Mutating an antibody Fv against a diguanylate cyclase

The target is a diguanylate cyclase from Gammaproteobacteria, possibly just one domain of the enzyme. The site spans helices, strands and loops, mixing hydrophobic side chains with several acidic ones. Nothing here comes from an assay: the structures and all effects on binding are a model's predictions.

Target sequence: MLDIDHFKKINDTYGHLEGDRVLKKLGQLLISQSEKTDLVSRFVGEEFLIFRPNTNRDDMLLFCKKLHVLMADIVIGTISLKGSIGVSFFSERMTFDDVFTQADSALYNAKELGRNRTEIYSNN

Starting Fv: VH: EVQLLESGGGLVQPGGSLRLSCAASGFDFSSYRMSWVRQAPGKGLEWVSTIGRSGDKKYDAESVKGRFTISRDNSKNTLYLQMNSLRAEDTAVYYCAKLKAVKIRTGAQFIFDPWGQGTLVTVSS VL: QSALTQPRSVSGSPGQSVTISCTGTRSNDISNLAVSWYQQHPGKAPKVIIYDDSKRISGVPDRFSGSKSGNTASLTISGLQAEDEADYYCSAFYDGAFLFGGGTKVTVL

Predicted complex (target, then binder):
Amino acid sequence: MLDIDHFKKINDTYGHLEGDRVLKKLGQLLISQSEKTDLVSRFVGEEFLIFRPNTNRDDMLLFCKKLHVLMADIVIGTISLKGSIGVSFFSERMTFDDVFTQADSALYNAKELGRNRTEIYSNN
Amino acid sequence: EVQLLESGGGLVQPGGSLRLSCAASGFDFSSYRMSWVRQAPGKGLEWVSTIGRSGDKKYDAESVKGRFTISRDNSKNTLYLQMNSLRAEDTAVYYCAKLKAVKIRTGAQFIFDPWGQGTLVTVSS
Amino acid sequence: QSALTQPRSVSGSPGQSVTISCTGTRSNDISNLAVSWYQQHPGKAPKVIIYDDSKRISGVPDRFSGSKSGNTASLTISGLQAEDEADYYCSAFYDGAFLFGGGTKVTVL
């Protein structure tokens, strides 16, 4: 789960056309960094879902670090685009709603801890 | 058993205000996004508003933007809808609904599952 | 005006099939959107029966089937039974909003 930090401020400051341009650029970036088996979709407003099958924790964290660096290359006026990322991993007993909810919880934690970061869901 | 119970409906004059509540039980309320969906008598369903799990993100239908405010209190497992500047066309049964994420061919979508029983709001002189 | 177009009503005899169409408007093309379907019995809350155009929710009988072709989604109820008499709504998410069709009343003759 990826969410654009302060997207409302971008729209309020630069207008909805600029907000739409930002969403399009971020979508293109995510697709460009995707593997063939990934699913990348825009989800509710300024949120993006990336489903990557057949990965591991270390590779996913490296991917997220790369995304933060590349997002900063998207500039709006005088500021760089920033986003928060929440990550969860499937286990055999989890439903899709379970893993989605865990990623959304991790995304919330990323925002609480200062935004512009990746958090992994922890059962602790 | 997942349960959603709306309350606070009633008769109100045009221009008036009303606050709806939805009491949630049987699931971890703070983990889920919530919505209000309404249905005018004898009419179809209309999405009203959606709130993120922490309350930091709110999305409103154009027909209610600026007049209605969705909110939540996760410590009380309760969803709210503050309705101001009420109009006759706001007369409806208001349903509280939980958003459920489902995997689809192109990613994911939300569906409304489950729904509460609804509370009737009547806006009339 | 509803965001998605449905027929006002359809009817059939027990054991027959009925099909409910859901067509996007000029502003709300559903060709590339995931369509869901909700059933509402009189005096009851709606419940979701189909998502992603054709996937049934667990517990929904297989006589309910969904499909989509271009800008039109369809719900087909085969082997029509008395308990299928209800209102049916299509739904999609588009441009930040949840859209609903105007609803179709299914009458079992």
């Amino acid at each position: 789960m990826l969410d654009i930090d302060h997207f409302k401020k971008i729209n309020d400051t630069y207008g909805h056309l600029e907000g739409d341009r930002v969403l399009k650029k971020l979508g293109q970036l995510l697709i460009s960094q995707s593997e063939k088996t990934d699913l990348v979709s825009r989800f509710v407003g300024e949120e993006f879902l990336i489903f990557r099958p057949n990965t591991n924790r270390d590779d996913m964290l490296l991917f997220c670090k790369k995304l933060h660096v590349l997002m900063a290359d998207i500039v709006i006026g005088t500021i760089s685009l920033k986003g928060s990322i929440g990550v969860s991993f499937f286990s055999e007993r989890m439903t899709f709603d379970d893993v989605f909810t865990q990623a959304d919880s991790a995304l919330y934690n990323a925002k609480e801890l200062g935004r512009n970061r990746t958090e992994i869901y922890s059962n602790n | 058993e997942v349960q959603l119970l709306e309350s606070g409906g009633g008769l109100v004059q045009p221009g008036g205000s009303l606050r709806l509540s939805c009491a949630a039980s049987g699931f971890d309320f703070s983990s889920y996004r919530m919505s209000w969906v309404r249905q005018a008598p004898g009419k179809g369903l209309e999405w009203v508003s959606t709130i993120g799990r922490s309350g930091d993100k709110k999305y409103d239908a154009e027909s209610v933007k600026g007049r209605f405010t969705i909110s939540r209190d996760n410590s009380k497992n309760t969803l709210y809808l503050q309705m101001n500047s009420l109009r006759a066309e706001d007369t409806a049964v208001y349903y509280c609904a939980k958003l459920k994420a489902v995997k689809i061919r192109t990613g994911a979508q939300f569906i409304f599952d489950p729904w509460g029983q609804g509370t009737l709001v009547t806006v009339s002189s | 005006q509803s965001a998605l177009t449905q027929p006002r009503s359809v009817s059939g005899s027990p054991g027959q099939s009925v099909t409910i169409s859901c067509t996007g408007t000029r502003s709300n093309d559903i060709s590339n959107l995931a369509v869901s379907w909700y059933q509402q019995h009189p005096g009851k809350a709606p419940k979701v029966i189909i998502y992603d155009d054709s996937k049934r929710i667990s517990g929904v009988p297989d006589r309910f089937s969904g499909s989509k072709s271009g800008n039109t989604a369809s719900l087909t109820i085969s082997g029509l039974q008395a308990e299928d008499e209800a209102d049916y709504y299509c739904s999609a998410f588009y441009d930040g909003a949840f859209l609903f069709g105007g609803g179709t009343k299914v009458t079992v003759l």

Binder residues are marked HC (heavy chain) or LC (light chain), and unmarked residues are the target's. Numbering runs sequentially along each chain and follows no antibody scheme.

The site's helical residues include F96, D97, F100, T101, D104, S105, Y108 and K111. Strands supply D3, F43, V44 and E47, and loops add G45, E46 and Y121. Each trial mutates the running best, initially the starting Fv, and is compared with it.

1. What does HC D56->E/HC K57->R/HC G107->Y do, across CDR-H2 and CDR-H3? Result: The variant is predicted to bind much more weakly, and it cannot be placed reliably on the target. Originally, HC K57 forms salt bridges with D3 and E46, HC D56 grazes K111, and HC G107 lies near L39, S41, L49 and F96. Both CDR-H2 mutations preserve charge, so the ring replacing glycine is a natural suspect, though it is not tested alone.

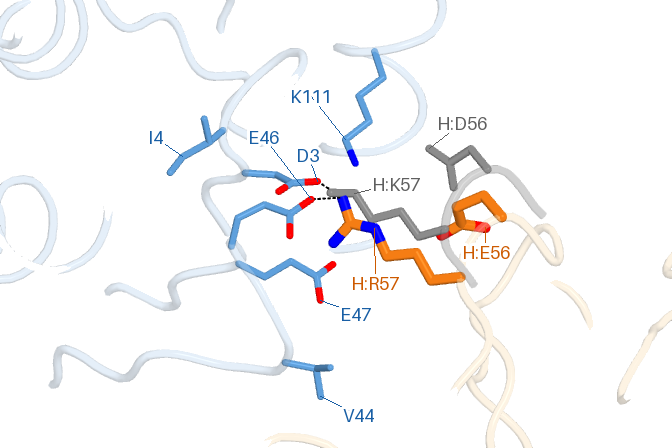
HC K57->R/HC D56->E near D3, E46, E47 and K111, with old side chains gray, new ones orange and target residues blue. Each close-up shows one of several predicted models, with close polar atoms joined by dashes; some don't hold up in repeat predictions, and the text doesn't count them.

2. How does HC Y59->E/HC K103->Y/HC G107->R fare? Result: The predicted effect is strongly negative, and no dependable structure emerges. In the running best, HC Y59 rests on V44 and HC K103 lies against F51 and F96. Glutamate is a poor partner for valine, and arginine may crowd the space beside the former glycine.

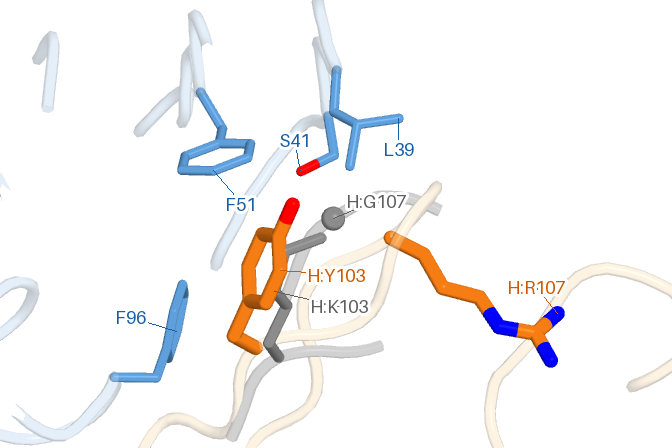
HC K103->Y/HC G107->R laid onto the earlier pose, near L39, S41, F51 and F96.

3. What about HC R33->H/HC R53->P/HC T106->G, with a mutation in each heavy-chain CDR? Result: This is predicted to destabilize the complex greatly, leaving its geometry uncertain. HC R33 normally bridges E47 and D104, a job for which a shorter, mostly neutral histidine is poorly equipped. Proline replaces a side chain lying against D104 and S105, and both it and the glycine near V40 and S41 could alter loop shape.

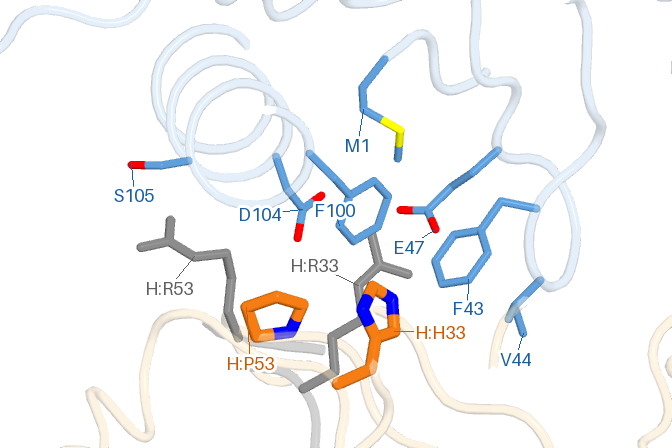
HC R33->H/HC R53->P near E47, D104 and S105.

4. Where does HC Y59->T/HC K103->Y/HC A108->V lead? Result: It is computed to be highly unfavorable, with no trustworthy binding mode. HC A108 normally nestles against F43 and F96, where a branched valine may not fit. Threonine also offers V44 less surface than tyrosine, and a ring at HC 103 must find room beside F51 and F96.

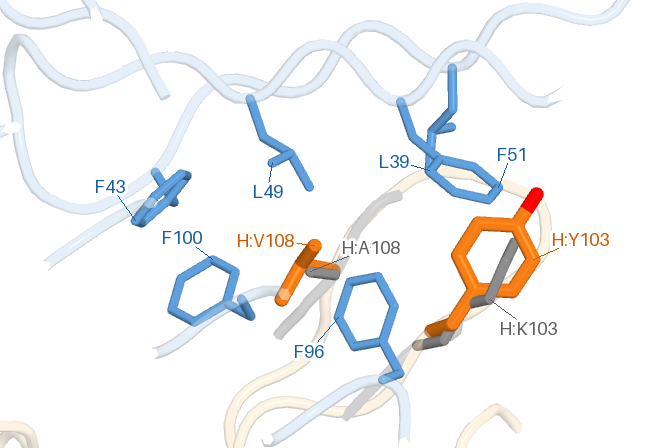
HC A108->V/HC K103->Y near F43, F51, F96 and F100.

5. What follows from HC R33->E/HC Y59->F/HC F110->A? Result: The mutations are expected to reduce affinity. HC E33 puts a negative charge near E47, where arginine bridged two acids. HC A110 keeps F43 but loses V44 and F100, while HC F59 shifts from V44 to G45. HC K57 also loses its salt bridge to E46. A new hydrogen bond from HC Y32 to D97 apparently cannot compensate.

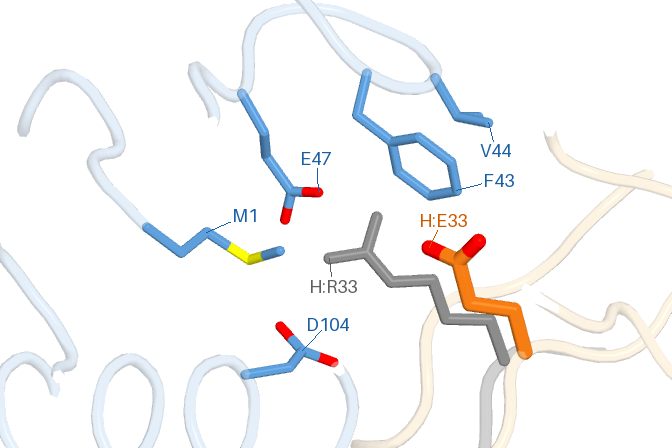
HC R33->E near V44, E47 and D104.

6. How does the complex respond to HC R53->Q/HC A108->T/LC F93->V? Result: Binding is predicted to be far weaker, and the Fv finds no convincing placement. Threonine brings a branch and a hydroxyl to the hydrophobic spot beside F43 and F96. The variant also gives up the LC F93 ring on V44 and the arginine along D104 and S105, so the cause remains open.

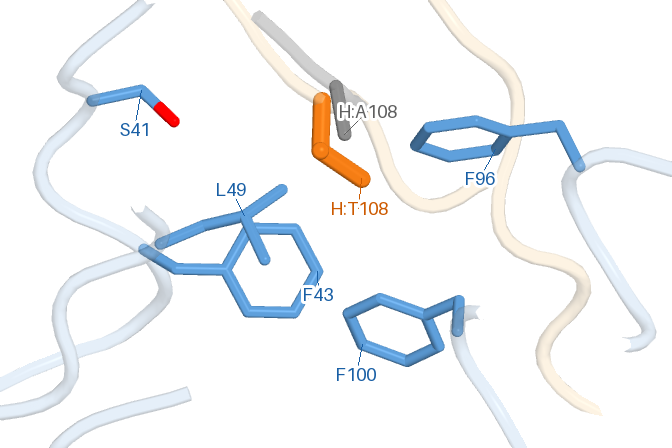
HC A108->T near F43, L49, F96 and F100.

7. What is the effect of HC Y32->F/HC R33->L/HC Y59->F? Result: The predicted effect is severely negative, and the new contacts cannot be read with confidence. The tyrosines, which rest on T101 and V44 respectively, lose only their hydroxyls. Leucine cannot form salt bridges with E47 and D104, making it the likeliest cause.

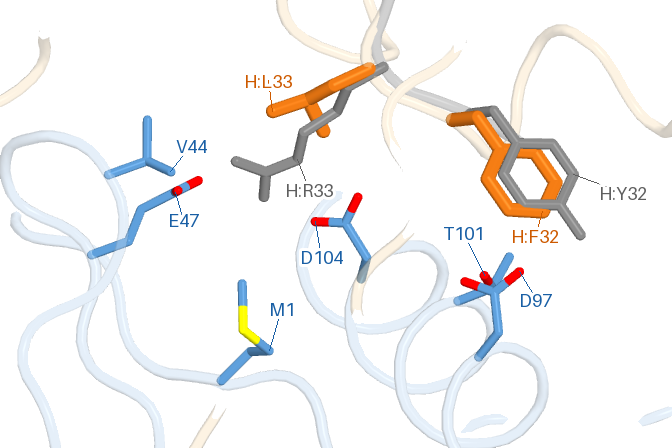
HC R33->L/HC Y32->F laid onto the earlier pose, near E47, D97, T101 and D104.

8. What happens with HC R53->S/HC I104->T/HC F110->W? Result: The variant is predicted to bind more weakly. HC S53 loses arginine's contact with D104 and S105, and HC T104 loses a faint touch on L39. HC W110 still meets F43 and F100 but not V44, so the larger ring gains no new partner.

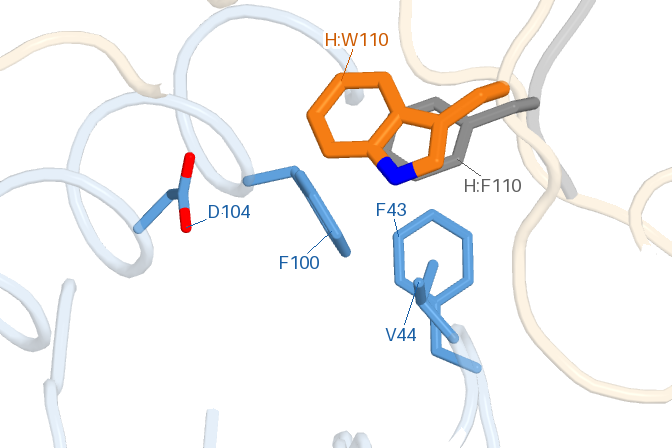
HC F110->W near F43, V44 and F100.

9. And HC R33->I/HC R105->Y/HC A108->G? Result: A steep drop in affinity is expected, with no reliable model of the complex. Isoleucine offers E47 and D104 no charge, and glycine removes the methyl group lying against F43 and F96. HC R105 only brushes L39, so its contacts explain little.

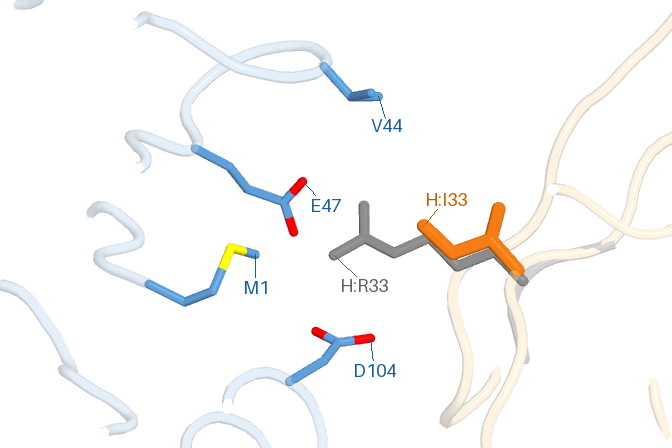
HC R33->I laid onto the earlier pose, near V44, E47 and D104.

10. What comes of HC Y32->H/HC R53->N/HC Y59->W? Result: The variant is predicted to bind more tightly and becomes the running best. HC H32 keeps the contact with T101 and adds a hydrogen bond to D97, while HC W59 sets a broader ring on V44. HC N53 only skims T101, D104, S105 and Y108, suggesting that arginine's packing is dispensable. The gain belongs to the set as a whole.

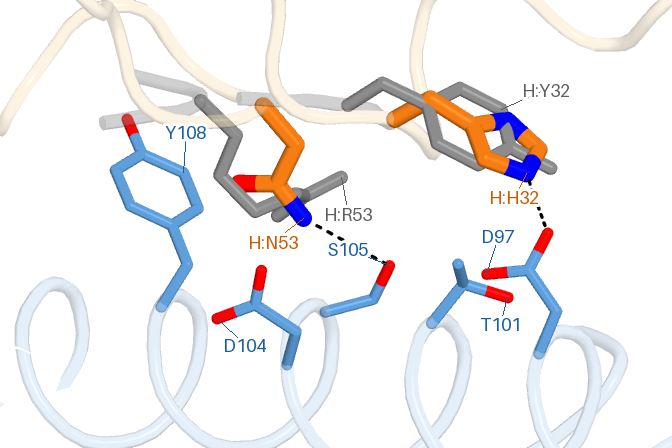
HC R53->N/HC Y32->H near D97, T101, D104, S105 and Y108.

11. How does HC S31->N/HC S54->R/HC F110->L/LC A97->K compare? Result: It is predicted to stabilize the complex, and all four mutations are carried forward. HC N31 and HC R54 each gain a hydrogen bond to S105, plausibly because they reach farther than serine, and HC R54 retains the packing on Y108. HC L110 lets go of V44 but covers F43 and F100, so an aromatic ring seems unnecessary there. LC A97 had no lasting target contact, and neither does the lysine.

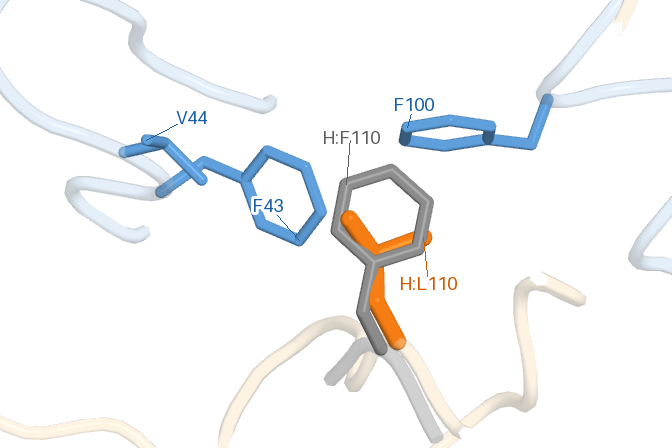
HC F110->L near F43, V44 and F100.

12. What does HC R33->N/HC K103->L/HC G107->P bring? Result: The combination is computed to be very unfavorable, and its placement is unresolved. Asparagine lacks the charge and reach that serve E47 and D104. Leucine replaces the lysine lying on F96, and proline restricts a flexible glycine position beside the target's strands, either of which may add to the cost.

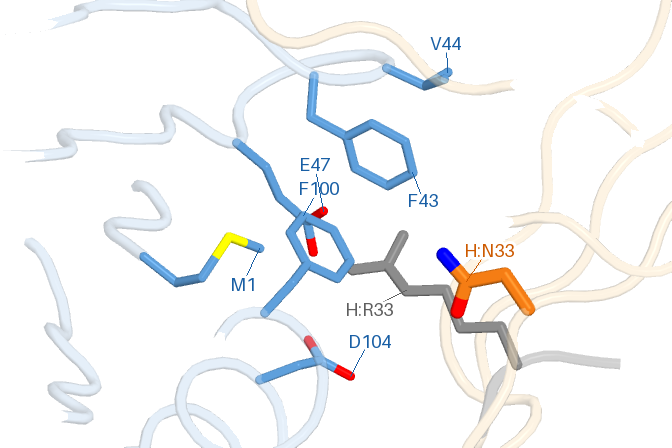
HC R33->N near F43, E47 and D104.

13. What should we expect from HC D28->T/LC I57->P/LC Y94->D, in CDR-H1, CDR-L2 and CDR-L3? Result: The predicted effect is positive, making this the running best. None of these positions holds a steady target contact before or after. Elsewhere, HC N53 gains a hydrogen bond to the D104 backbone and LC F93 now leans on F43. The loops may settle differently, but direct contacts do not explain the gain.

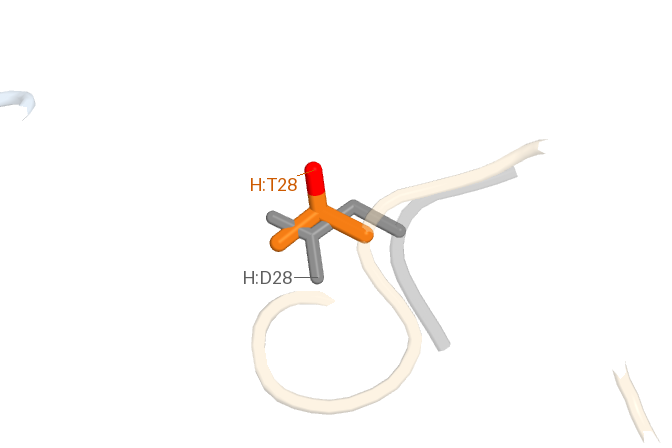
HC D28->T, with no target residue close enough to be drawn.

14. What about HC N31->W/HC R33->H/HC I104->W/LC D95->Q? Result: The variant is predicted to bind far more weakly, with no credible pose. In the running best, HC N31 hydrogen-bonds to S105 and Y121, LC D95 hydrogen-bonds to the G45 backbone, and HC R33 bridges E47 and D104. All these polar anchors are replaced together, while HC 104 gains bulk near L39.

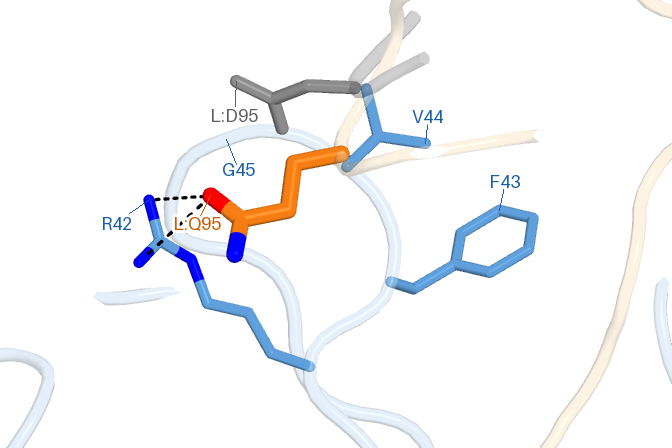
LC D95->Q near R42, F43, V44 and G45.

15. How does HC R54->L/HC A108->I/LC G96->A turn out? Result: It is expected to reduce affinity sharply. HC I108 adds L49 to alanine's partners F43, F96 and F100, and HC L54 stays on Y108 but loses the hydrogen bond to S105. LC A96 merely grazes V44, as glycine did. HC N31 loses its bonds to S105 and Y121, and HC N53 its bond to the D104 backbone. Perhaps the extra bulk nudges the Fv out of position, so that wider packing comes at the expense of polar contacts.

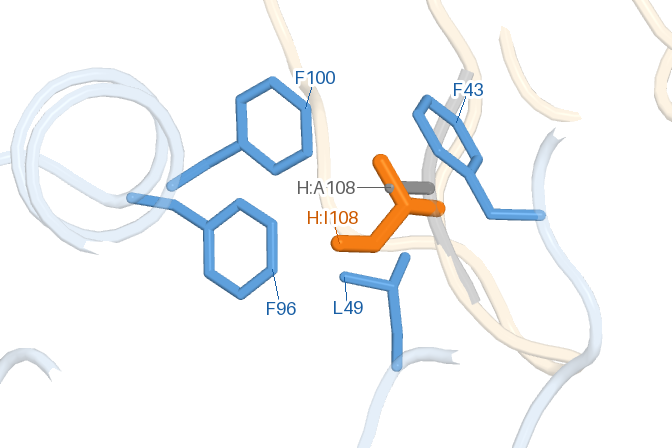
HC A108->I near F43, L49, F96 and F100.

16. What results from HC R33->M/HC D56->Y/HC I104->S? Result: The complex is predicted to be greatly destabilized. HC M33 holds no steady contact, leaving E47 and D104 without their arginine, so length alone seems insufficient. HC Y56 keeps the packing on Y108 and hydrogen-bonds to it, but forfeits the salt bridge that aspartate makes with K111 in the running best. HC S104 still just brushes L39. HC N31 loses its bonds to S105 and Y121, and HC H32 slips off T101.

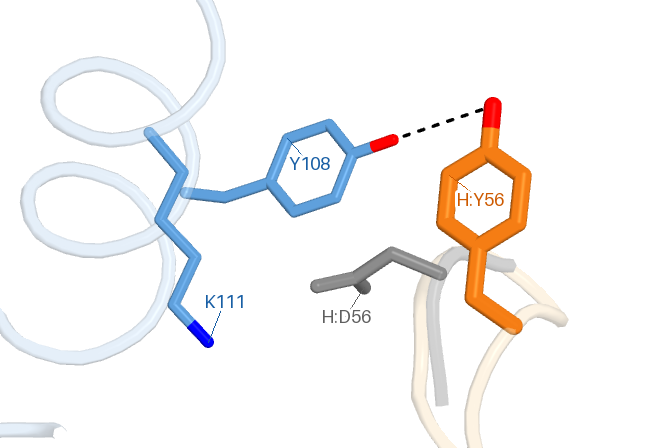
HC D56->Y near Y108 and K111.

17. Where does HC N53->D/HC W59->L/HC K100->H/LC D95->Q take the design? Result: It is computed to be strongly unfavorable. HC N53 donates hydrogen bonds to the side chain and backbone of D104, whereas aspartate confronts it with a like charge. HC L59 scarcely reaches V44, and LC Q95 loses the bond to G45. HC H100 stays against D97, and HC H32 regains a hydrogen bond there, but HC N31 loses S105 and Y121, and HC D56 loses K111.

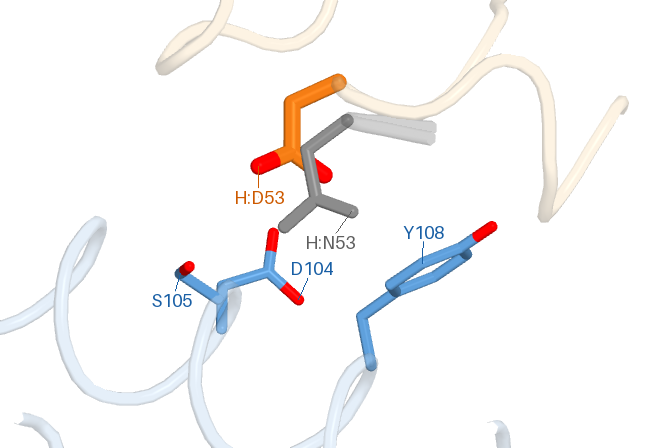
HC N53->D near D104, S105 and Y108.

The overall best is the design from trial 13, which also carries the mutations of trials 10 and 11. It is predicted to bind much more tightly than the starting Fv, and its interface is modelled with confidence.

Final Fv: VH: EVQLLESGGGLVQPGGSLRLSCAASGFTFSNHRMSWVRQAPGKGLEWVSTIGNRGDKKWDAESVKGRFTISRDNSKNTLYLQMNSLRAEDTAVYYCAKLKAVKIRTGAQLIFDPWGQGTLVTVSS VL: QSALTQPRSVSGSPGQSVTISCTGTRSNDISNLAVSWYQQHPGKAPKVIIYDDSKRPSGVPDRFSGSKSGNTASLTISGLQAEDEADYYCSAFDDGKFLFGGGTKVTVL

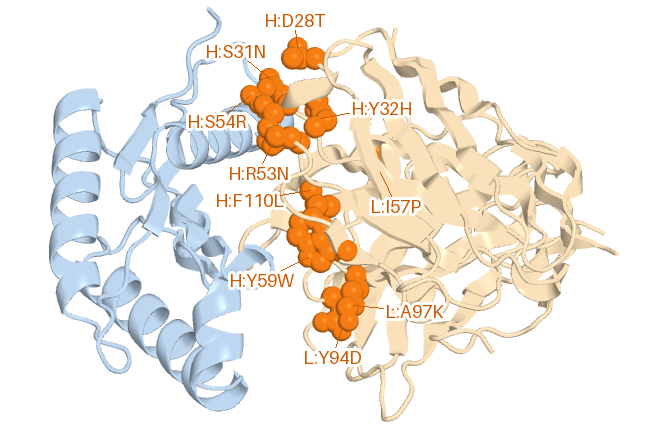
The final complex, with the target pale blue, the binder pale orange and side chains that differ from the start shown as orange spheres.

So what does this target want? Because mutations always come in groups, each preference is an inference. The predictions favor positive charges facing the acids: HC R33 at E47 and D104, HC K57 at D3, E46 and E47, and HC K98 at D97. Every variant replacing HC R33 is predicted to bind more weakly.

Along the helical face, they favor polar side chains: HC N31 at S105 and Y121, HC H32 on T101, HC N53 at D104, HC R54 at S105 and Y108, and HC D56 opposite K111. On the hydrophobic patch of F43, V44, F96 and F100, they favor carefully sized groups: small alanines at HC 101 and HC 108, leucine at HC 110, and rings at HC W59 and LC F93. Beside the patch, HC K103 lies on F96 and LC D95 holds the G45 backbone.

The predictions argue against acids facing E47 or D104, against shrinking HC 59, and against replacing HC G107 or HC A108. They also discourage trading the hydrogen bonds around D104 and S105 for extra hydrophobic bulk.